Designing a minibinder against a phosphate ABC transporter substrate-binding protein

The target is the phosphate ABC transporter substrate-binding protein from Sterolibacterium sp.

Target sequence: MNNHHMKHFRARLALLALLGGLGLSGQVQAEEPIVLVATSRNVPLAQLTARQVADLFLGQSLGELKLRPIDSSDETLRERFYQRVAGLSANRARAVWARLVFATRQMPPLEMSPEEAAQQLLTTGDAITYLYRDRLPKGTKVLLVLP

Starting binder sequence: MSFEERLEDLLREPAEELGEVFRGNRDFDEEVDEFFSSLYRLIQKLRRLQWRAGQDDEEPDDEEFEAEADRFYRSFRRLRRFLRRRQR

In silico complex, binder last:
Amino acid sequence: MNNHHMKHFRARLALLALLGGLGLSGQVQAEEPIVLVATSRNVPLAQLTARQVADLFLGQSLGELKLRPIDSSDETLRERFYQRVAGLSANRARAVWARLVFATRQMPPLEMSPEEAAQQLLTTGDAITYLYRDRLPKGTKVLLVLP
Amino acid sequence: MSFEERLEDLLREPAEELGEVFRGNRDFDEEVDEFFSSLYRLIQKLRRLQWRAGQDDEEPDDEEFEAEADRFYRSFRRLRRFLRRRQR
Repeated sequence: MNNHHMKHFRARLALLALLGGLGLSGQVQAEEPIVLVATSRNVPLAQLTARQVADLFLGQSLGELKLRPIDSSDETLRERFYQRVAGLSANRARAVWARLVFATRQMPPLEMSPEEAAQQLLTTGDAITYLYRDRLPKGTKVLLVLP
Repeated sequence: MSFEERLEDLLREPAEELGEVFRGNRDFDEEVDEFFSSLYRLIQKLRRLQWRAGQDDEEPDDEEFEAEADRFYRSFRRLRRFLRRRQR
């Protein structure tokens, strides 16, 4: 009877693979959501580079621009963001901030749910965060697209 | 008590005991990540408490903060024990 459970499991995986295979790489592309770095509508900034975004979210100044970064409590989203802007895992980025607080008392970005972060973009004039494209509210400004 | 005062109180003993260690060591990323992860979670808990108070929502529960602080000090003690075994 042990092989019976394994046969059902493998059959289900094969079916999913066949459906994915019929879509070729399209299912993979359709399931890889785009991450947008966004800010409040009235911020006088058109775009940022990935390096500038990484600097801001890891505690560096962007000159005189005073943006308030907000980190995501969505671990998958956070992992994609830090990997693409800094080549860091989400946990490594947290470790960077913990070391900065330990050494200098500099404050990290507040972590919020994606829904809370989206509301900050709408209700404040100085927030910057990252969200999946289908979760970005109207009336915000995209500064960087992370494929 | 202010956020900054609470943070300084929490960090006083770890900073006194571990500050020299971190200045002298380059390669302890994996072994110390638990400590810094716990510190980070504690910082975020404090920041969430401060942010919620500013929203005029329900006041945060002190028990929740104390539980997280207790977890942090356990991680500090584990790291201290680990470093003492390395004989530095």

All structures and effects on binding described here are computed predictions, and none has been measured.

What does Leu11Gln do in the binder's first helix? It is predicted to be severely damaging. Leu11 lies against the target's Arg105, whereas glutamine only grazes Val101, and the binder's Phe3 also loses its contact with the target's Met107. Arginine has a long hydrocarbon stem beneath its charged tip, which probably suits leucine better than a polar amide.

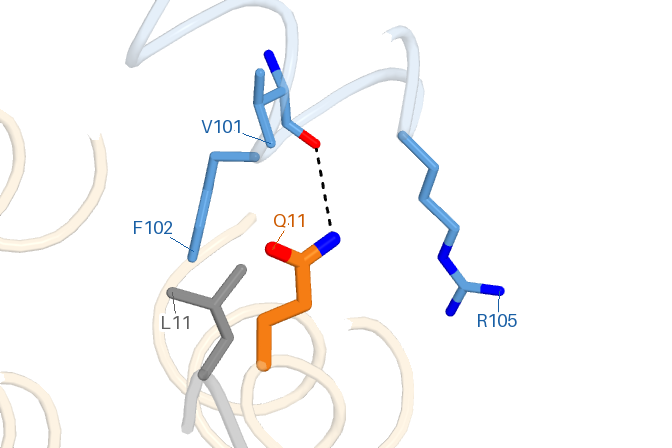
Leu11Gln is shown near the target's Val101, Phe102 and Arg105, with the old side chain in gray, the new one in orange and target residues in blue. Each close-up shows one of several predicted models, with close polar atoms joined by dashes; the text follows the consensus of the predictions, so the two can differ.

How do Phe35Leu and Arg47Asp fare together in the binder's second helix? The pair ranks far worse than the starting design. Leu35 gives up the contact Phe35 makes with the target's Phe102. Arg47 lies along the target's Met107, Pro108 and Leu110 and hydrogen-bonds to the Pro108 backbone, while aspartate reaches only Met107. The binder's Arg48 also loses its salt bridge to the target's Glu116. A short, charged side chain seems ill suited to that nonpolar loop, though this step cannot separate the two substitutions.

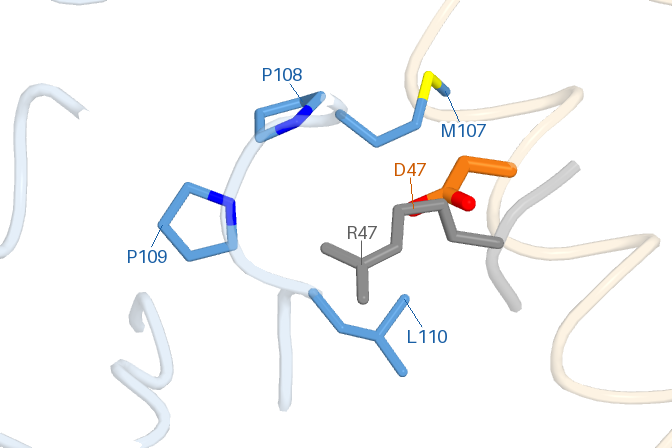
Arg47Asp is shown with the target's Met107, Pro108, Pro109 and Leu110.

What happens with Gln44His, in the same helix? The design ranks much worse. Gln44 rests against the target's Glu111 and hydrogen-bonds to the backbone of Pro109 and Glu111. Histidine still touches Glu111 but forms no such bonds. It is polar too, but its rigid ring presumably cannot meet the backbone as glutamine's flexible amide does.

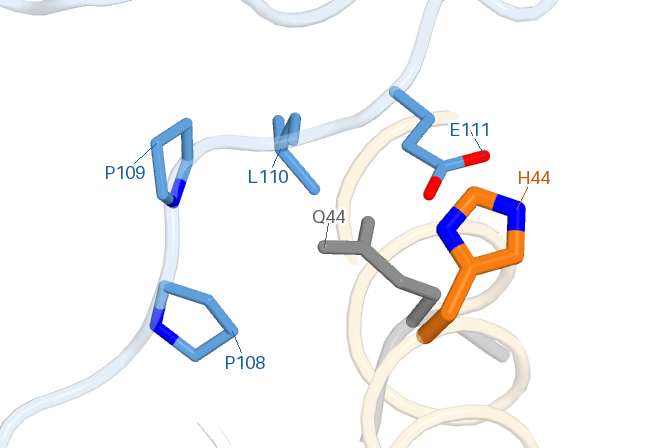
Gln44His is shown beside the target's loop from Pro108 to Glu111.

What is the effect of Glu8Gln, in the binder's first helix? It is predicted to be damaging. Glu8 forms a salt bridge with the target's Arg105. Glutamine, nearly the same shape, stays against that arginine and hydrogen-bonds to it, so the missing negative charge is the likely cost.

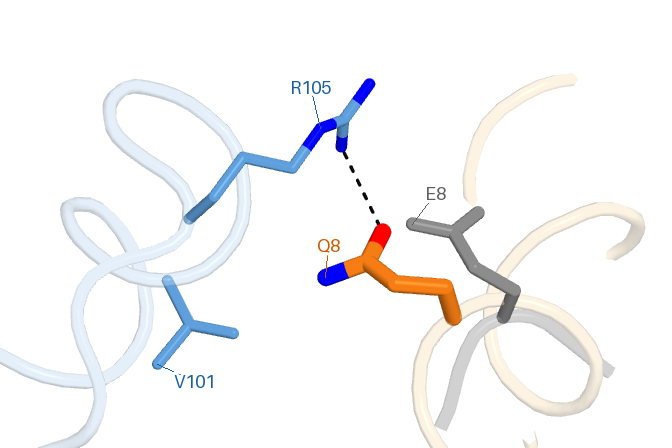
Glu8Gln is shown with the target's Val101 and Arg105.

How does the binder respond to Ala15Gln in its first helix with Arg48Asp in its second? It ranks worse. Ala15 only brushes the target, and Gln15 adds a hydrogen bond to the target's Arg105. Arg48, however, touches the target's Leu110, bonds to the Glu111 backbone and pairs with Glu116, and aspartate keeps none of this. The binder's Trp51 also comes away from the target's Leu110 and Met112. Reversing the charge near a glutamate is a plausible cause, but it is not tested alone.

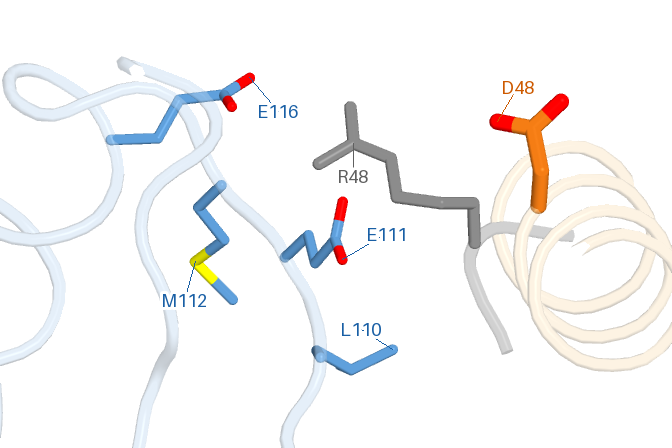
Arg48Asp is shown with the target's Leu110, Glu111, Met112 and Glu116.

What about Tyr40His, in the binder's second helix? This substitution is predicted to be damaging. Tyr40 fits against the target's Arg94, Trp97, Pro108 and Glu111, and hydrogen-bonds to Arg78 and Glu111. Histidine touches only Arg94 and Glu111, without the hydrogen bonds. The site appears to need both the length of tyrosine and the hydroxyl at its tip.

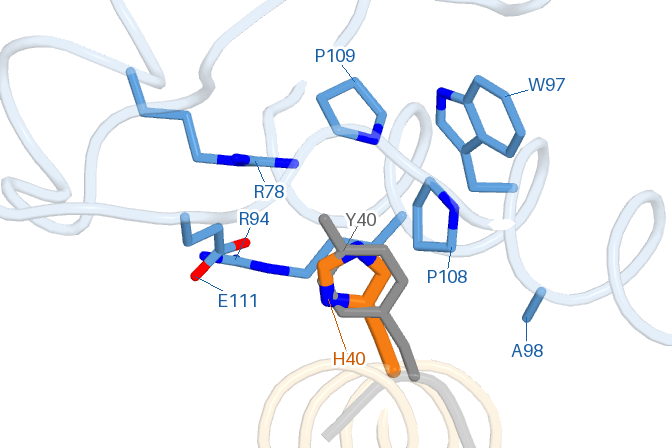
Tyr40His is shown among target residues including Arg78, Arg94, Trp97, Pro108 and Glu111.

What does Phe35Leu do by itself? It ranks worse, though by less than when paired with Arg47Asp, which suggests that the aspartate adds a penalty of its own. Leucine again makes no lasting contact where Phe35 meets the target's Phe102. Farther away, the binder's Phe3 and Leu11 lose their contacts, and its Arg41 comes close to the like-charged Arg94 of the target. With changes so scattered, the local loss need not be the cause.

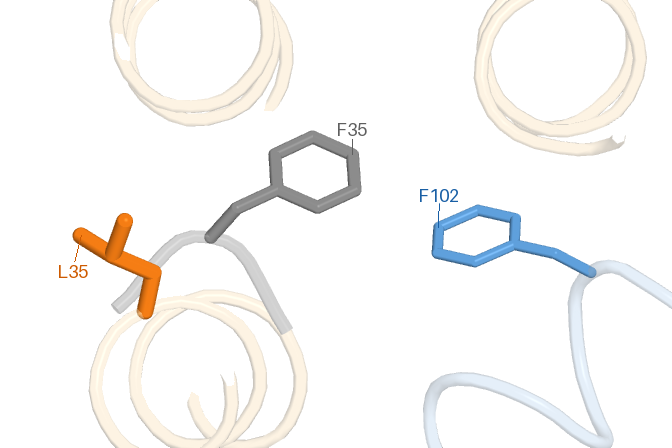
Phe35Leu is shown beside the target's Phe102.

How does Tyr40Asp compare with the best design so far, still the starting one? It ranks far worse. Of tyrosine's partners on the target, aspartate rests only against Arg94, and it brings a negative charge close to Glu111. Repulsion on top of the lost ring and hydrogen bonds could explain why it fares more poorly than histidine.

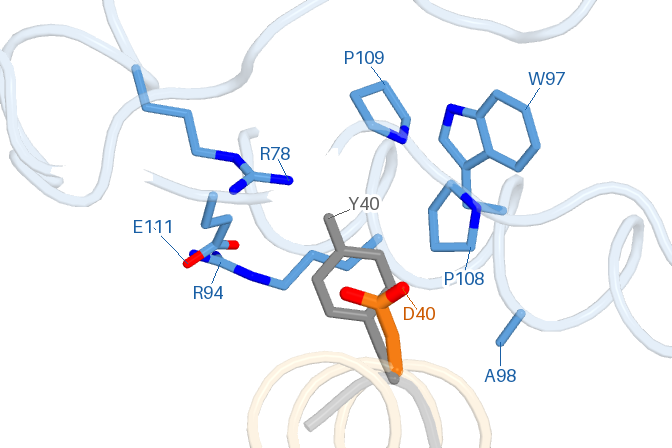
Tyr40Asp is shown among target residues including Arg78, Arg94, Trp97, Pro108 and Glu111.

What follows from Phe3Met, near the start of the binder, together with Arg48Tyr? The combination is predicted to be damaging. Met3 does not keep the contact between Phe3 and the target's Met107. Tyr48 lies against the target's Met112 and Glu116 and hydrogen-bonds to the latter, but the salt bridge and the bond to the Glu111 backbone are gone. Either substitution could contribute.

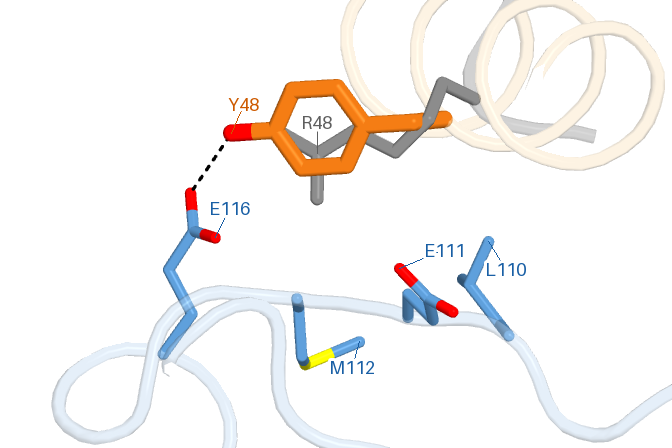
Arg48Tyr, made with Phe3Met, is shown with the target's Leu110, Glu111, Met112 and Glu116.

What is the result of Leu11Ala? The predicted damage is large. Alanine touches the target's Phe102 in place of Arg105, and the binder's Phe36 loses its own contact with Phe102. Since both polar glutamine and small alanine rank far below leucine, position 11 seems to need bulk as well as a nonpolar surface.

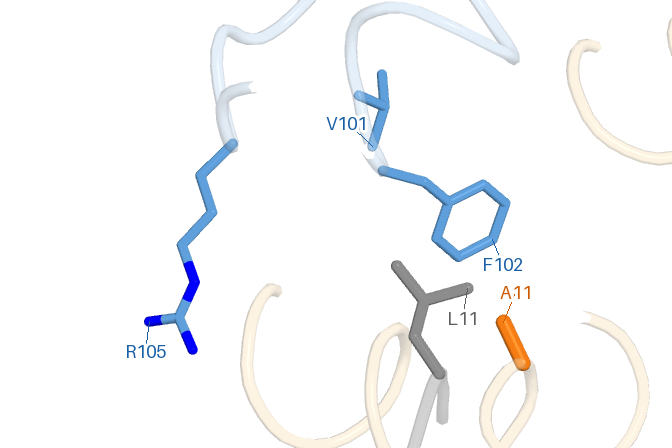
Leu11Ala is shown with the target's Val101, Phe102 and Arg105.

How do Phe3Leu and Arg48Ala perform as a pair? They rank worse. Leu3 has no consistent contact where Phe3 meets the target's Met107. Ala48 only skims the target's Leu110, and a methyl group can replace neither arginine's salt bridge nor its hydrogen bond. Both positions give something up, so the cost cannot be assigned to one.

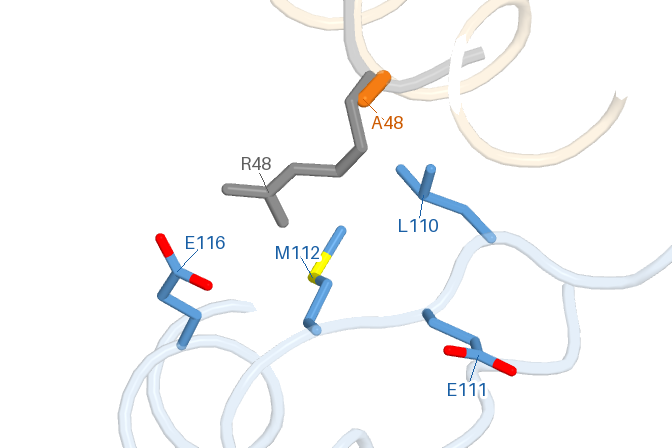
Arg48Ala is shown with the target's Leu110, Glu111, Met112 and Glu116.

What does Phe35Gln do? It is predicted to be tolerated, ranking about level with the best design so far, and is not carried forward. Like leucine, glutamine loses touch with the target's Phe102, so that contact appears dispensable. The binder's Asp33 gains contacts with the target's Arg92 and Ala95, while its first helix loses the Glu8 salt bridge and shifts Leu11 from the target's Arg105 to Val101. These changes may offset one another, but they do not clearly explain why glutamine does better than leucine.

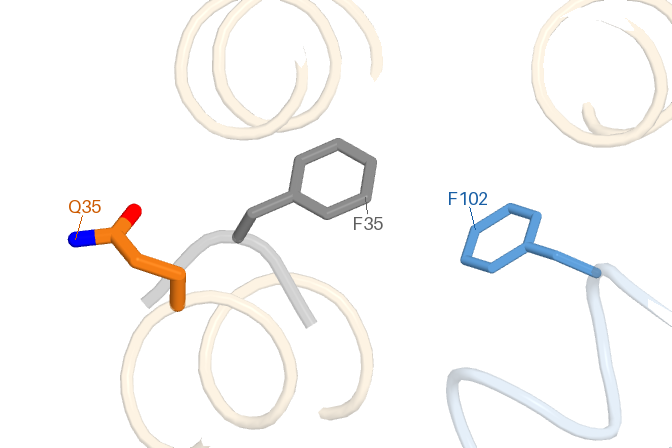
Phe35Gln is shown beside the target's Phe102.

How does Arg48Tyr fare without a change at position 3? It ranks worse. Tyrosine touches and hydrogen-bonds to the target's Glu116, but gives up arginine's contacts with Leu110 and the Glu111 backbone, and the binder's Phe3 slips off the target's Met107. This substitution is thus enough to lower the ranking, and a neutral hydrogen bond seems an incomplete replacement for the salt bridge.

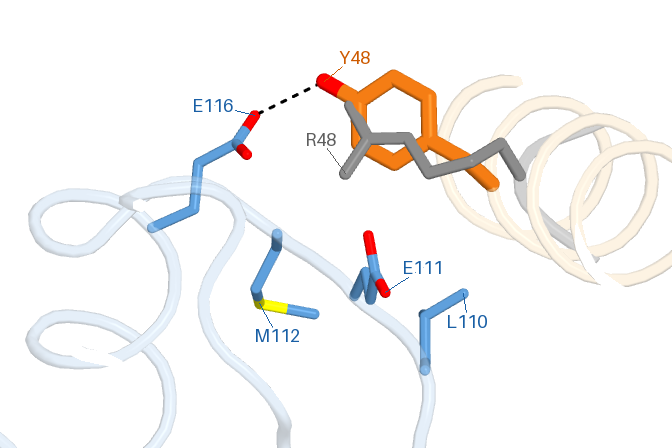
Arg48Tyr alone is shown with the target's Leu110, Glu111, Met112 and Glu116.

What comes of Ala15Ser together with Asp56Ala, in a binder loop? The pair is predicted to be advantageous, and both are carried forward into the new best design so far. Where Ala15 only brushes the target's Phe102 and Arg105, serine hydrogen-bonds to Arg105 while adding little bulk. Position 56 has no lasting target contact before or after. The new bond is the visible explanation, but removing the loop's negative charge may also matter.

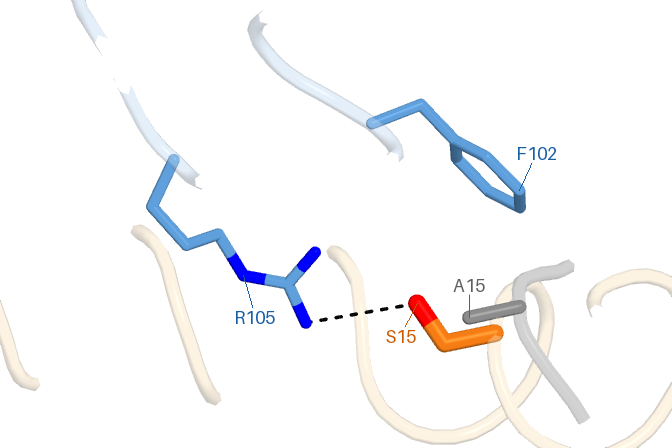
Ala15Ser is shown with the target's Phe102 and Arg105.

With those substitutions in place, what does Phe36Tyr do in the binder's second helix? It ranks far worse. Phe36 sits against the target's Ala98, Arg99 and Phe102. Tyrosine keeps Ala98 and Arg99 but trades Phe102 for Ala95, and new contacts from the binder's Pro14 and Leu18 to the target's Phe102 do not make up the difference. The added hydroxyl probably fits poorly on this largely nonpolar face of the target's helix and displaces the ring.

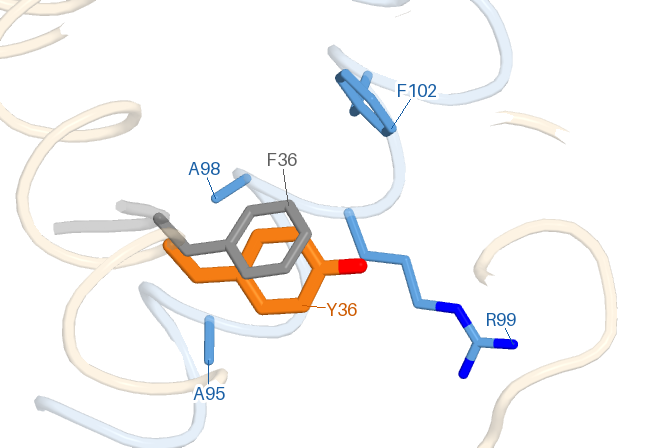
Phe36Tyr is shown with the target's Ala95, Ala98, Arg99 and Phe102.

And Gln44Tyr? It is predicted to be severely damaging. Tyrosine stays against the target's Glu111 but lacks glutamine's hydrogen bonds to the backbone of Pro109 and Glu111. Nearby binder residues lose contacts too: Tyr40 its packing against the target's Glu111, Arg48 its salt bridge to Glu116, and Trp51 its contact with Leu110. As with histidine, a ring seems unable to do the amide's job, and this larger one may also crowd the loop.

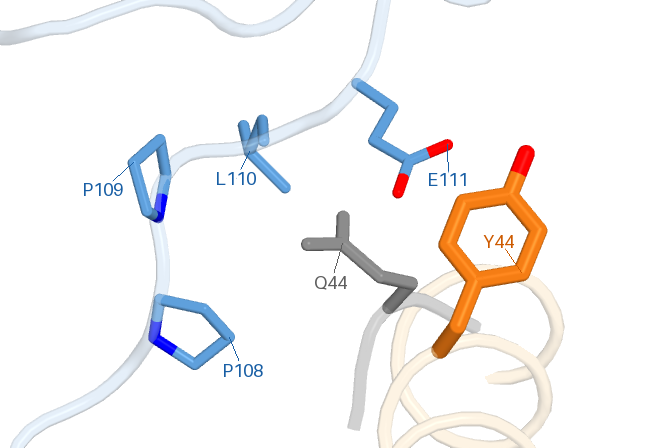
Gln44Tyr is shown beside the target's loop from Pro108 to Glu111.

What is the effect of Phe28Asn, in the loop between the binder's first and second helices? It is predicted to be tolerated, with about the same ranking, and the best design so far is unchanged. Phe28 rests against the target's Arg92, while asparagine has no regular partner on the target. That contact apparently contributes little.

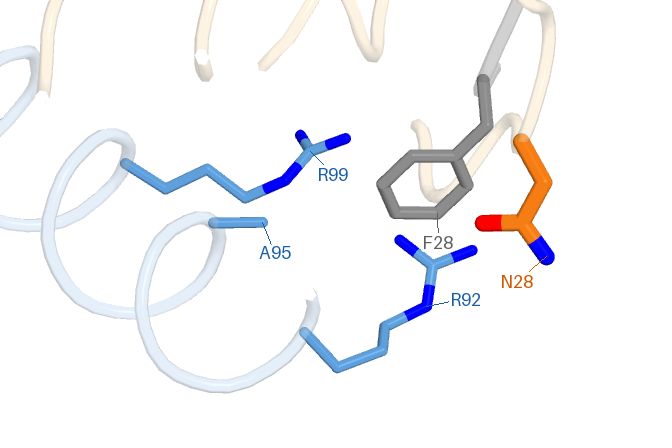
Phe28Asn is shown near the target's Arg92, Ala95 and Arg99.

How do Ser15Trp and Gly19Leu fare together in the binder's first helix? They rank worse. Trp15 exchanges serine's hydrogen bond to the target's Arg105 for packing against Phe102 and a bond to its backbone. Leu19, like the glycine before it, makes only glancing contact, and the binder's Leu11 comes away from the target's Arg105. The added bulk may loosen the helix's hold on that arginine, though neither substitution is tested separately.

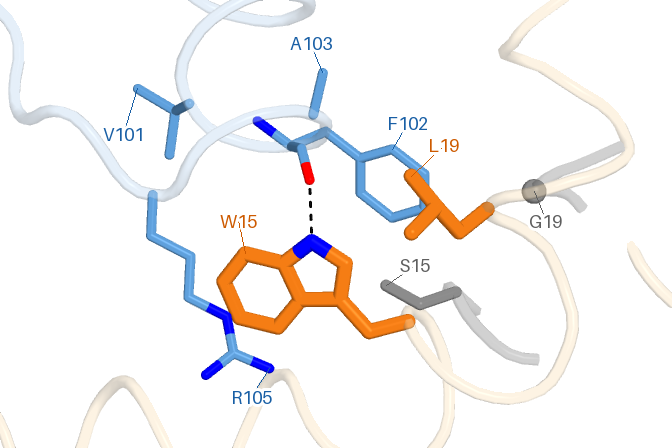
Ser15Trp and Gly19Leu are shown with the target's Val101, Phe102, Ala103 and Arg105.

What happens with Arg47Met? It is predicted to be advantageous and is carried forward. In the best design so far, Arg47 touches the target's Met107 and Leu110 and hydrogen-bonds to the Pro108 backbone. Methionine gives up that bond but lies against Met107, Pro108 and Leu110 alike. Taken with the aspartate result, this suggests that the position benefits from a long, nonpolar side chain and has no need of a charge.

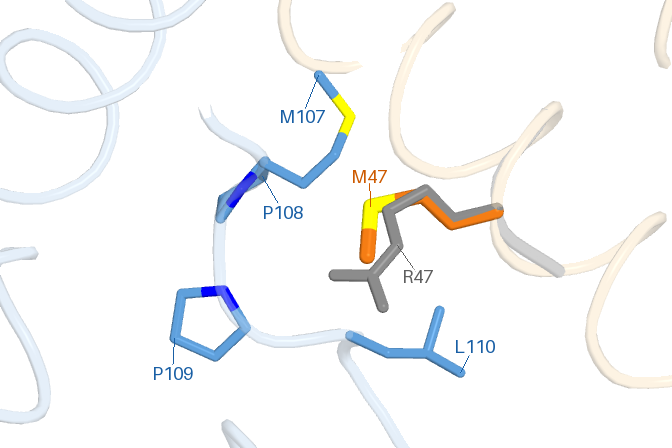
Arg47Met is shown with the target's Met107, Pro108, Pro109 and Leu110.

The best design overall carries Ala15Ser, Arg47Met and Asp56Ala. It ranks better than the starting design, and its interface is predicted with confidence.

Final binder sequence: MSFEERLEDLLREPSEELGEVFRGNRDFDEEVDEFFSSLYRLIQKLMRLQWRAGQADEEPDDEEFEAEADRFYRSFRRLRRFLRRRQR

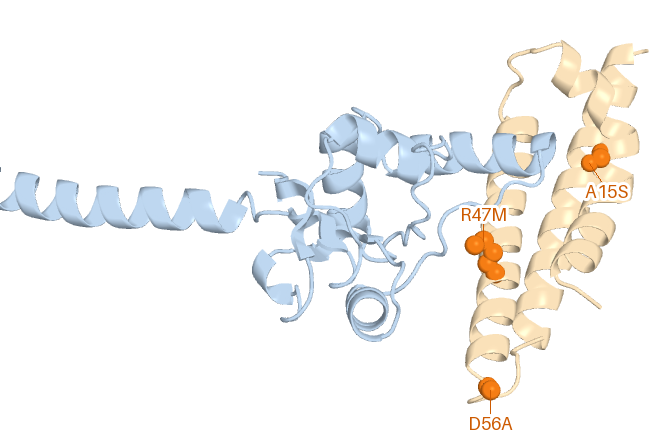
The final complex is shown with the target in pale blue, the binder in pale orange and the side chains that differ from the start as orange spheres.

On the binder's first helix, the predictions favor surrounding the target's Arg105 with a negative charge at position 8, a bulky nonpolar leucine at 11 and, less certainly, a small hydrogen-bonding serine at 15. On the second helix, they favor phenylalanine at 36 against the target's Ala98, Arg99 and Phe102, and tyrosine at 40 reaching its Arg78 and Glu111. Along the target's loop, they favor glutamine at 44 for the backbone of Pro109 and Glu111, and methionine at 47 for Met107, Pro108 and Leu110, with arginine at 48 pairing with Glu116 just beyond. The binder's Ile43 and Trp51 add nonpolar contacts but are untested, and its Phe3 is only ever changed alongside position 48.

The predictions disfavor a small or polar side chain at binder position 11, a neutral one at 8, a hydroxyl on the ring at 36, shorter side chains at 40, rings at 44 and loss of the arginine at 48. They also weigh against aspartate at 40 and probably at 47 and 48. There appears to be more freedom at 28, which accepts asparagine, and at 35, which accepts glutamine though not leucine.